Nanobody design against twitching motility protein PilT

This site on bacterial twitching motility protein PilT poses a mixed chemical problem. Hydrophobic side chains on its helices lie beside acidic and basic residues and a loop with exposed backbone. A binder has to cover the nonpolar surface while finding partners for the polar groups it takes out of water.

Target sequence: MRYLLDTHIFLWWIVDQPKLSAAAKCVIAAPDHEMYVSAASTWEMIIKSVIGKLSLPPSPEEFIRDQLRINRMLPLPITIEHSLTLATLPMIHKDPFDRMLIAQTIFEEMVLITDDPVIKNYQVNVFPSC

Starting nanobody (VHH): EVQLVESGGGVVQPGGSLRLSCAASGFTLSTRFLYWYRQAAGIERELIASIYPRGGTTYVDSVKGRFTISRDNSENTMYLQMNSLRAEDTGLYYCASIKIVWEGNPEGSGYWGQGTLVTVSS

Predicted complex (target, then binder):
Amino acid sequence: MRYLLDTHIFLWWIVDQPKLSAAAKCVIAAPDHEMYVSAASTWEMIIKSVIGKLSLPPSPEEFIRDQLRINRMLPLPITIEHSLTLATLPMIHKDPFDRMLIAQTIFEEMVLITDDPVIKNYQVNVFPSC
Amino acid sequence: EVQLVESGGGVVQPGGSLRLSCAASGFTLSTRFLYWYRQAAGIERELIASIYPRGGTTYVDSVKGRFTISRDNSENTMYLQMNSLRAEDTGLYYCASIKIVWEGNPEGSGYWGQGTLVTVSS
């Protein structure tokens, strides 16, 4: 089963956040599941780190690369087809990073791990993180 | 009043051992990235060991096999066990913590201790 992590779910996993449910932890930890982190998420983390809205251990880019490797997480690049899929999304969310994750989840036929209750209003497969 | 306080430094002979402690008050360590740094006279502060919230550790080559970083979340304390000490291990040892803050106030994401002195001499 292929899963795409919401950006803050990735961060919750790497800090062992108690808010992350036991069920979500089991899915992320299972060796037969493939955990993906989107280029949209790494883009968001770098932008927010640069503008002071996300605190990461220095150096943020090396930290993110290391965490992807340590946690056996697979990179998901953004393709033209992913960006074109955005045209099919209703205007429920305004955050462009969240909208890209939803578009990628739909196009790639993945399951999105998230705690965002609004995401259930899209036609997207969701695994709740809480 | 948020603090990190190091203790356990002192004078020790080459080949000896020390255990440093870093106790947190006013906040919890459990979801934080924790670090030991050292600073020898005339040299920049050097990262020597780290421990991740999920338990992974890293060490600089000069201390691998001799130093062990650990944490005890129930005591809200991090430790550095230093064995086979050498003269070049002399310096001021600092603990530090970093919290990942997502879409919140980034103030208080990083804290430093004031340091504890380790002297390795005969």

All structures and binding outcomes here are computed, not measured. Residues are numbered sequentially along each chain, without an antibody numbering scheme. Every edit is to the binder, and each design is built from and compared with the parent, the best design so far.

1. Phe33→Tyr + Gly104→Ala. Phe33 in CDR1 rests against target Pro57 and Phe63, while Gly104 in CDR3 grazes target Lys53. Judged against the parent, the pair confers greatly diminished predicted binding. No reliable bound structure emerges, so the effects of the added hydroxyl and the lost glycine flexibility remain unknown.

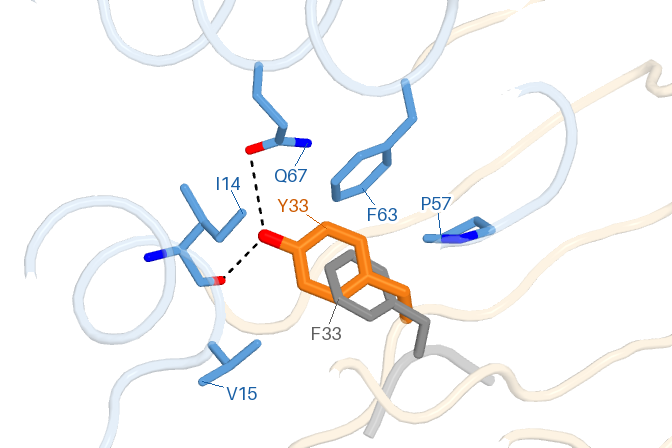
Phe33→Tyr, with the old side chain gray, the new one orange and target residues, including Pro57 and Phe63, blue. These views use one predicted model apiece and draw its polar contacts as dashes; only those that persist from model to model count as bonds in the text.

2. Lys99→Leu + Val101→Ala. Both CDR3 residues hydrogen-bond through their backbones to target Ser55, and Val101 also packs against it. The complex is predicted to be much looser than the parent's. The binder cannot be placed with confidence. Losing the β-branched valine may destabilize an extended backbone, but neither edit is tested alone.

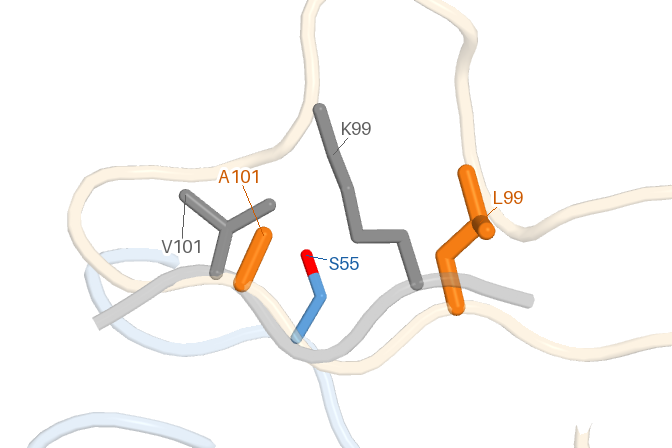
Lys99→Leu + Val101→Ala beside target Ser55.

3. Phe33→Ser + Lys99→Leu. Phe33 covers target Pro57 and Phe63, and the Lys99 backbone bonds to target Ser55. The predicted binding call is a loss. Ser33 only brushes target Ile14 and Val15, and Leu99 scarcely reaches target Ser55. Binder Tyr35, Tyr37 and Tyr52 gain contacts while Arg54 and Ile100 lose some, suggesting a shift to a poorer fit.

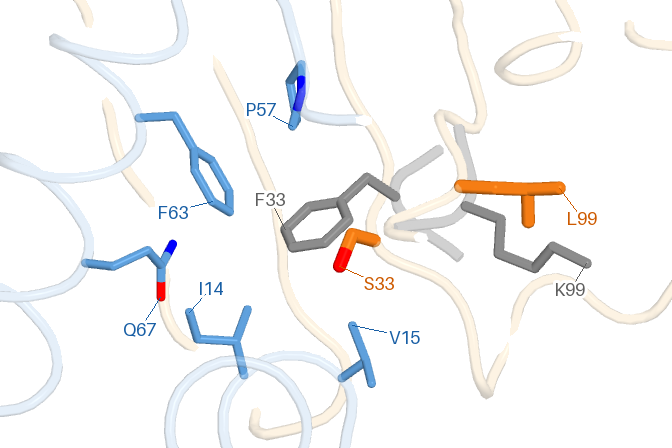
Phe33→Ser + Lys99→Leu with target Ile14, Val15, Pro57 and Phe63.

4. Lys99→Ala + Val101→Ile. Both original residues hold target Ser55 through backbone hydrogen bonds. The computed effect on binding is an improvement, and this design becomes the parent. The bonds persist, although position 101 no longer packs against that serine, and binder Glu103 is no longer close to target Glu44. Reduced charge repulsion or a better-settled CDR3 may explain the gain, which cannot be assigned to either edit.

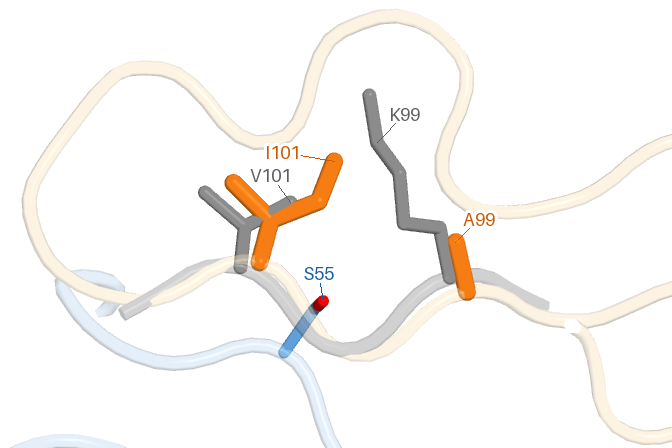
Lys99→Ala + Val101→Ile beside target Ser55.

5. Tyr35→Gly. This CDR1 tyrosine makes only glancing contact with target Pro57. Against the parent, the edit confers diminished predicted binding. Gly35 has no lasting contact. Binder Tyr37 and Tyr52 reach target Pro58 and Gln67 respectively, while binder Thr31 leaves target Val15. The ring may matter mainly as a support for its neighbours.

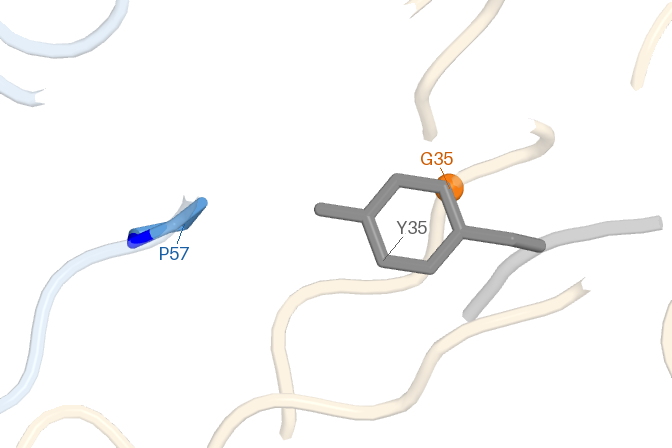
Tyr35→Gly near target Pro57.

6. Phe33→Thr + Ile100→Thr. Both residues touch target Pro57 and Phe63, and Ile100 in CDR3 also meets target Leu11, Ile14, Val15 and Leu56. The modelled complex is likely far looser than the parent's. No dependable binding arrangement is found. Two smaller, more polar side chains probably cover this hydrophobic patch poorly.

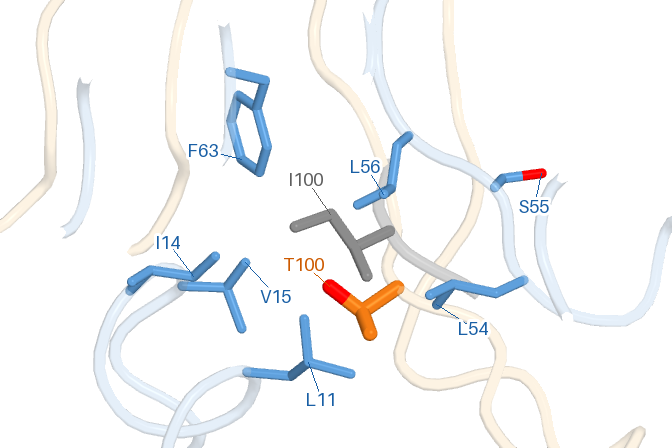
Ile100→Thr among target Leu11, Ile14, Val15, Leu56 and Phe63.

7. Arg54→Ile. Arg54 in CDR2 lies along target Trp13, Ile14 and Asp16, bonding to the tryptophan's backbone and forming a salt bridge with the aspartate. The computed binding call is a loss. Ile54 keeps only packing against target Asp16. A short hydrocarbon can replace neither polar interaction, which probably accounts for the cost.

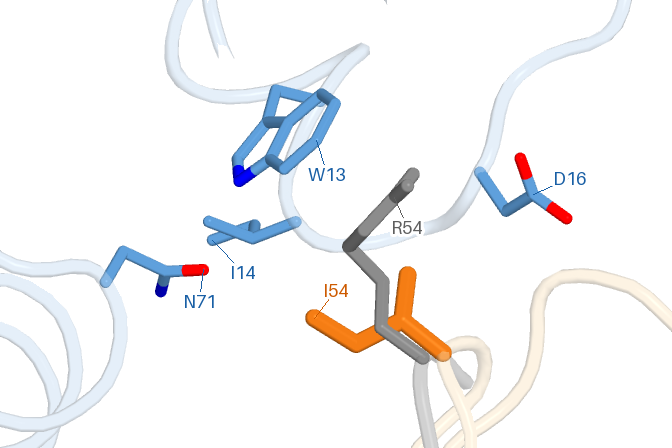
Arg54→Ile with target Trp13, Ile14 and Asp16.

8. Arg54→Asn. A short, neutral amide replaces the arginine that spans target Trp13, Ile14 and Asp16. The predicted effect on binding is a large reduction. Asn54 hydrogen-bonds to target Asn71 instead, and binder Phe33 gains contact with target Val15. Polarity alone seems a poor substitute for arginine's reach and charge.

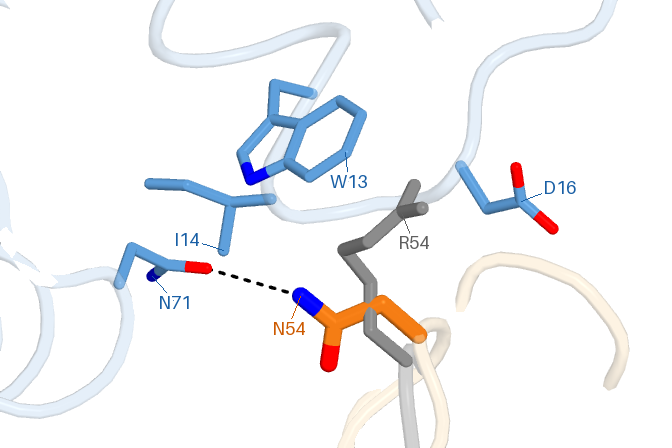
Arg54→Asn with target Trp13, Asp16 and Asn71.

9. Pro106→Leu. This CDR3 proline lightly touches target Gly52 and Ser55. Judged against the parent, the edit confers improved predicted binding and is carried forward. Leu106 settles against target Gly52, Lys53 and Ser55, although binder Trp102 loses contact with target Lys48. The longer side chain probably fills space along the target loop that proline leaves open.

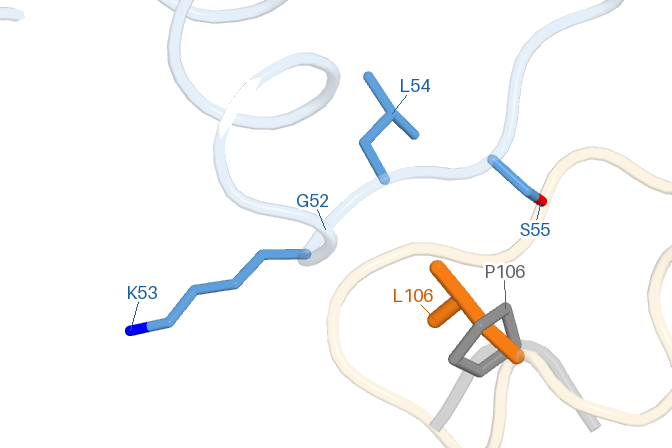
Pro106→Leu along target Gly52, Lys53, Leu54 and Ser55.

10. Ile101→Thr. Ile101 engages target Ser55 through its backbone. The complex is expected to be looser than the parent's. Thr101 keeps those bonds and adds another to the same serine. However, binder Trp102 leaves target Thr7, binder Leu106 leaves target Lys53, and the salt bridge from binder Glu103 to target Lys48 breaks. These losses along CDR3 apparently outweigh the extra bond.

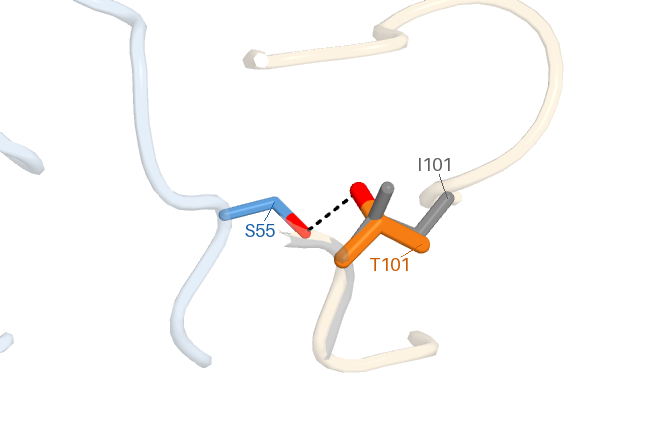
Ile101→Thr beside target Ser55.

11. Ser109→Thr. Ser109 in CDR3 just reaches target Ser55. The predicted binding call is a loss. Thr109 sits more fully against that serine, so the contacts do not explain the result.

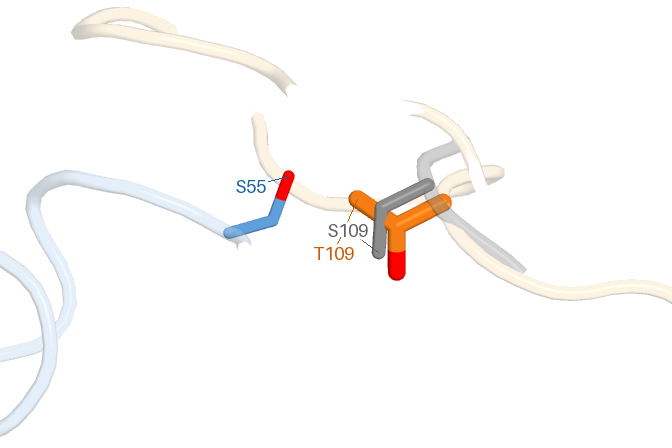
Ser109→Thr beside target Ser55.

12. Ile100→Leu. Ile100 nestles among target Leu11, Ile14, Val15, Leu56, Pro57 and Phe63. The modelled effect on binding is a reduction. Leu100 keeps all of these except Leu11, and binder Trp102 regains target Lys48. Because the two isomers are similarly hydrophobic, the position of the branch probably decides the fit.

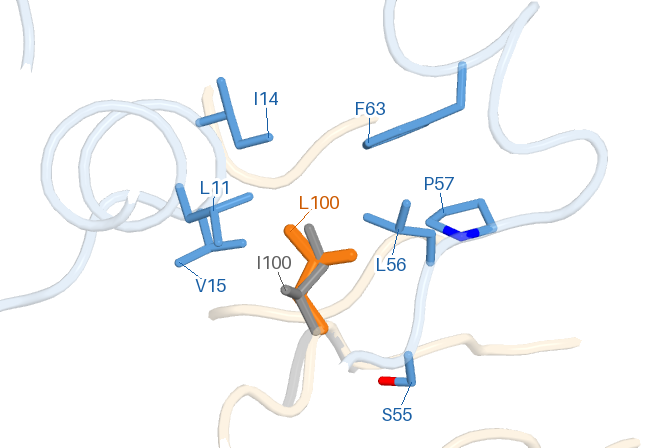
Ile100→Leu among target Leu11, Ile14, Val15, Leu56, Pro57 and Phe63.

13. Arg54→Val. The arginine contacts target Trp13 and Ile14 and pairs with the charge of target Asp16. Relative to the parent, the edit confers diminished computed binding. Val54 merely touches the aspartate, while binder Trp102 recovers contact with target Lys48. As with isoleucine, lost reach and charge are the likely cause.

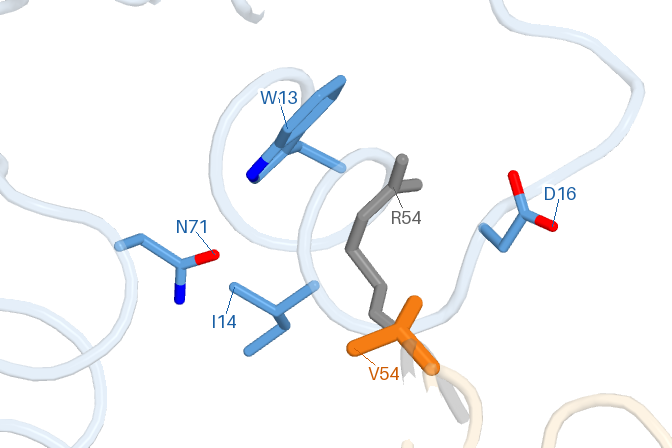
Arg54→Val with target Trp13, Ile14 and Asp16.

14. Ile100→Arg + Ile101→Gln. Ile100 occupies the target's hydrophobic patch, and the Ile101 backbone pairs with target Ser55. The complex is predicted to be far looser than the parent's. No trustworthy bound structure results. Burying a charge among nonpolar residues is a plausible penalty, though the glutamine may also contribute.

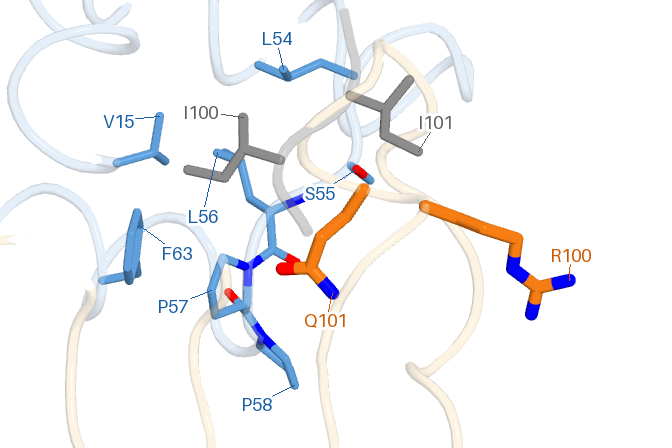
Ile100→Arg + Ile101→Gln laid onto the parent's pose, with target Val15, Ser55, Pro57 and Phe63.

15. Pro53→Tyr. Pro53 in CDR2 leans on target Val15. The computed binding call is a large loss. Tyr53 keeps that contact and binder Tyr35 gains target Pro57, but binder Thr31, Arg54 and Ile100 lose target Val15, Ile14 and Pro57 respectively. The bulky ring, or the loss of proline's rigidity, may unseat the surrounding interface.

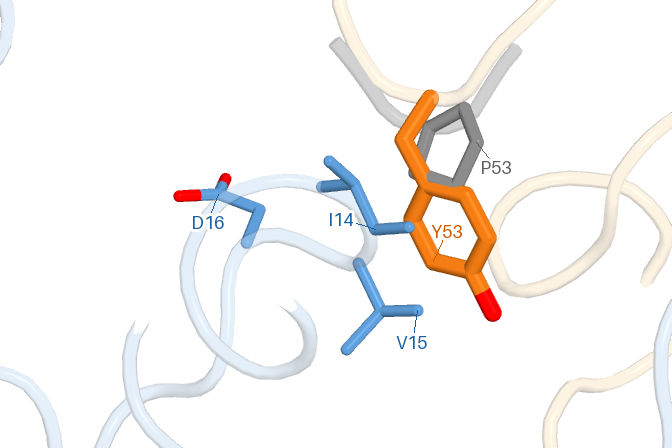
Pro53→Tyr with target Ile14, Val15 and Asp16.

16. Gly56→His. Gly56 in CDR2 has no consistent contact with the target. The predicted effect on binding is an improvement, and this design becomes the parent. His56 lies against target Ile70, which binder Tyr52 also touches. The ring probably covers more nonpolar surface without disturbing existing packing.

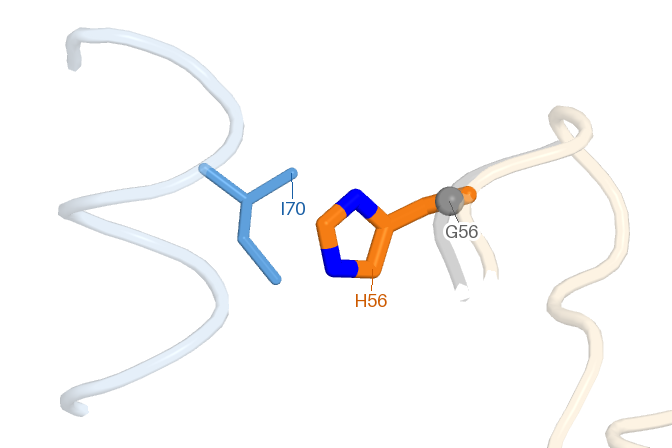
Gly56→His beside target Ile70.

17. Phe33→Trp. In this parent, Phe33 touches target Val15, Pro57 and Phe63. The edit confers sharply diminished predicted binding. Trp33 keeps those partners and adds target Ile14, so the contacts offer no explanation. The larger ring may introduce strain.

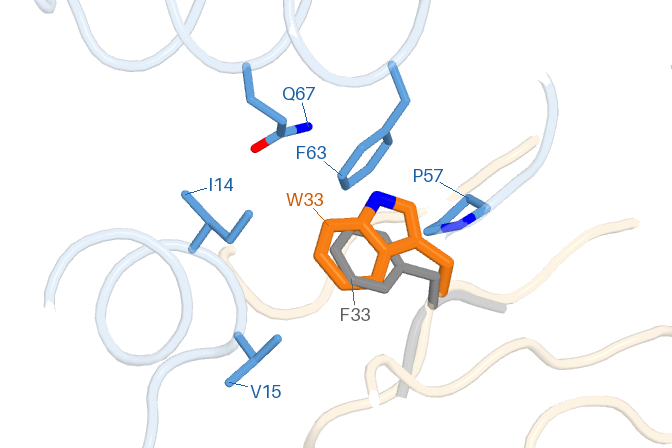
Phe33→Trp with target Ile14, Val15, Pro57 and Phe63.

18. Phe33→Val + Ile101→Trp. Phe33 covers target Val15, Pro57 and Phe63, while the Ile101 backbone bonds to target Ser55. The modelled complex is likely much looser than the parent's. The binder's placement is uncertain. Lost packing at position 33 and excess bulk at 101 could each contribute.

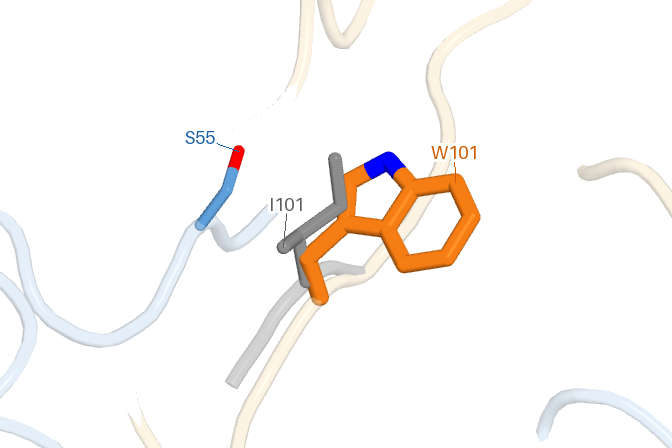
Ile101→Trp beside target Ser55.

The best overall is design 16, which carries Lys99→Ala + Val101→Ile + Pro106→Leu + Gly56→His. It is predicted to bind far better than the starting nanobody, and its interface is modelled with confidence.

Final sequence: EVQLVESGGGVVQPGGSLRLSCAASGFTLSTRFLYWYRQAAGIERELIASIYPRGHTTYVDSVKGRFTISRDNSENTMYLQMNSLRAEDTGLYYCASIAIIWEGNLEGSGYWGQGTLVTVSS

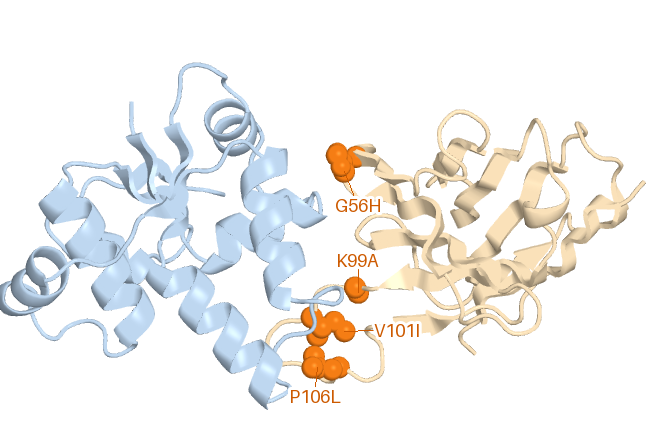
The final complex, with the target pale blue, the binder pale orange and side chains that differ from the start as orange spheres.

The predictions favor a closely fitted hydrophobic core, with binder Phe33 and Ile100 on the patch around target Val15, Pro57 and Phe63. Even the conservative Phe33→Trp and Ile100→Leu fare worse. In CDR2 they favor compact Pro53 and long, positive Arg54, the latter paired with target Asp16.

Along CDR3, the favored arrangement keeps backbone hydrogen bonds to target Ser55, using alanine at 99 together with a branched, nonpolar residue at 101. Binder Trp102 packs broadly around target His8 and Leu11, and binder Glu103 forms a salt bridge with target Lys48, though neither position is tested by an edit.

The predictions also favor new packing where the binder starts with little contact: Leu106 against the target loop and His56 against target Ile70. Added contact is no guarantee, as Ser109→Thr shows. They argue against resizing the core or making it polar, removing the charge at binder position 54, and stripping the ring from binder Tyr35.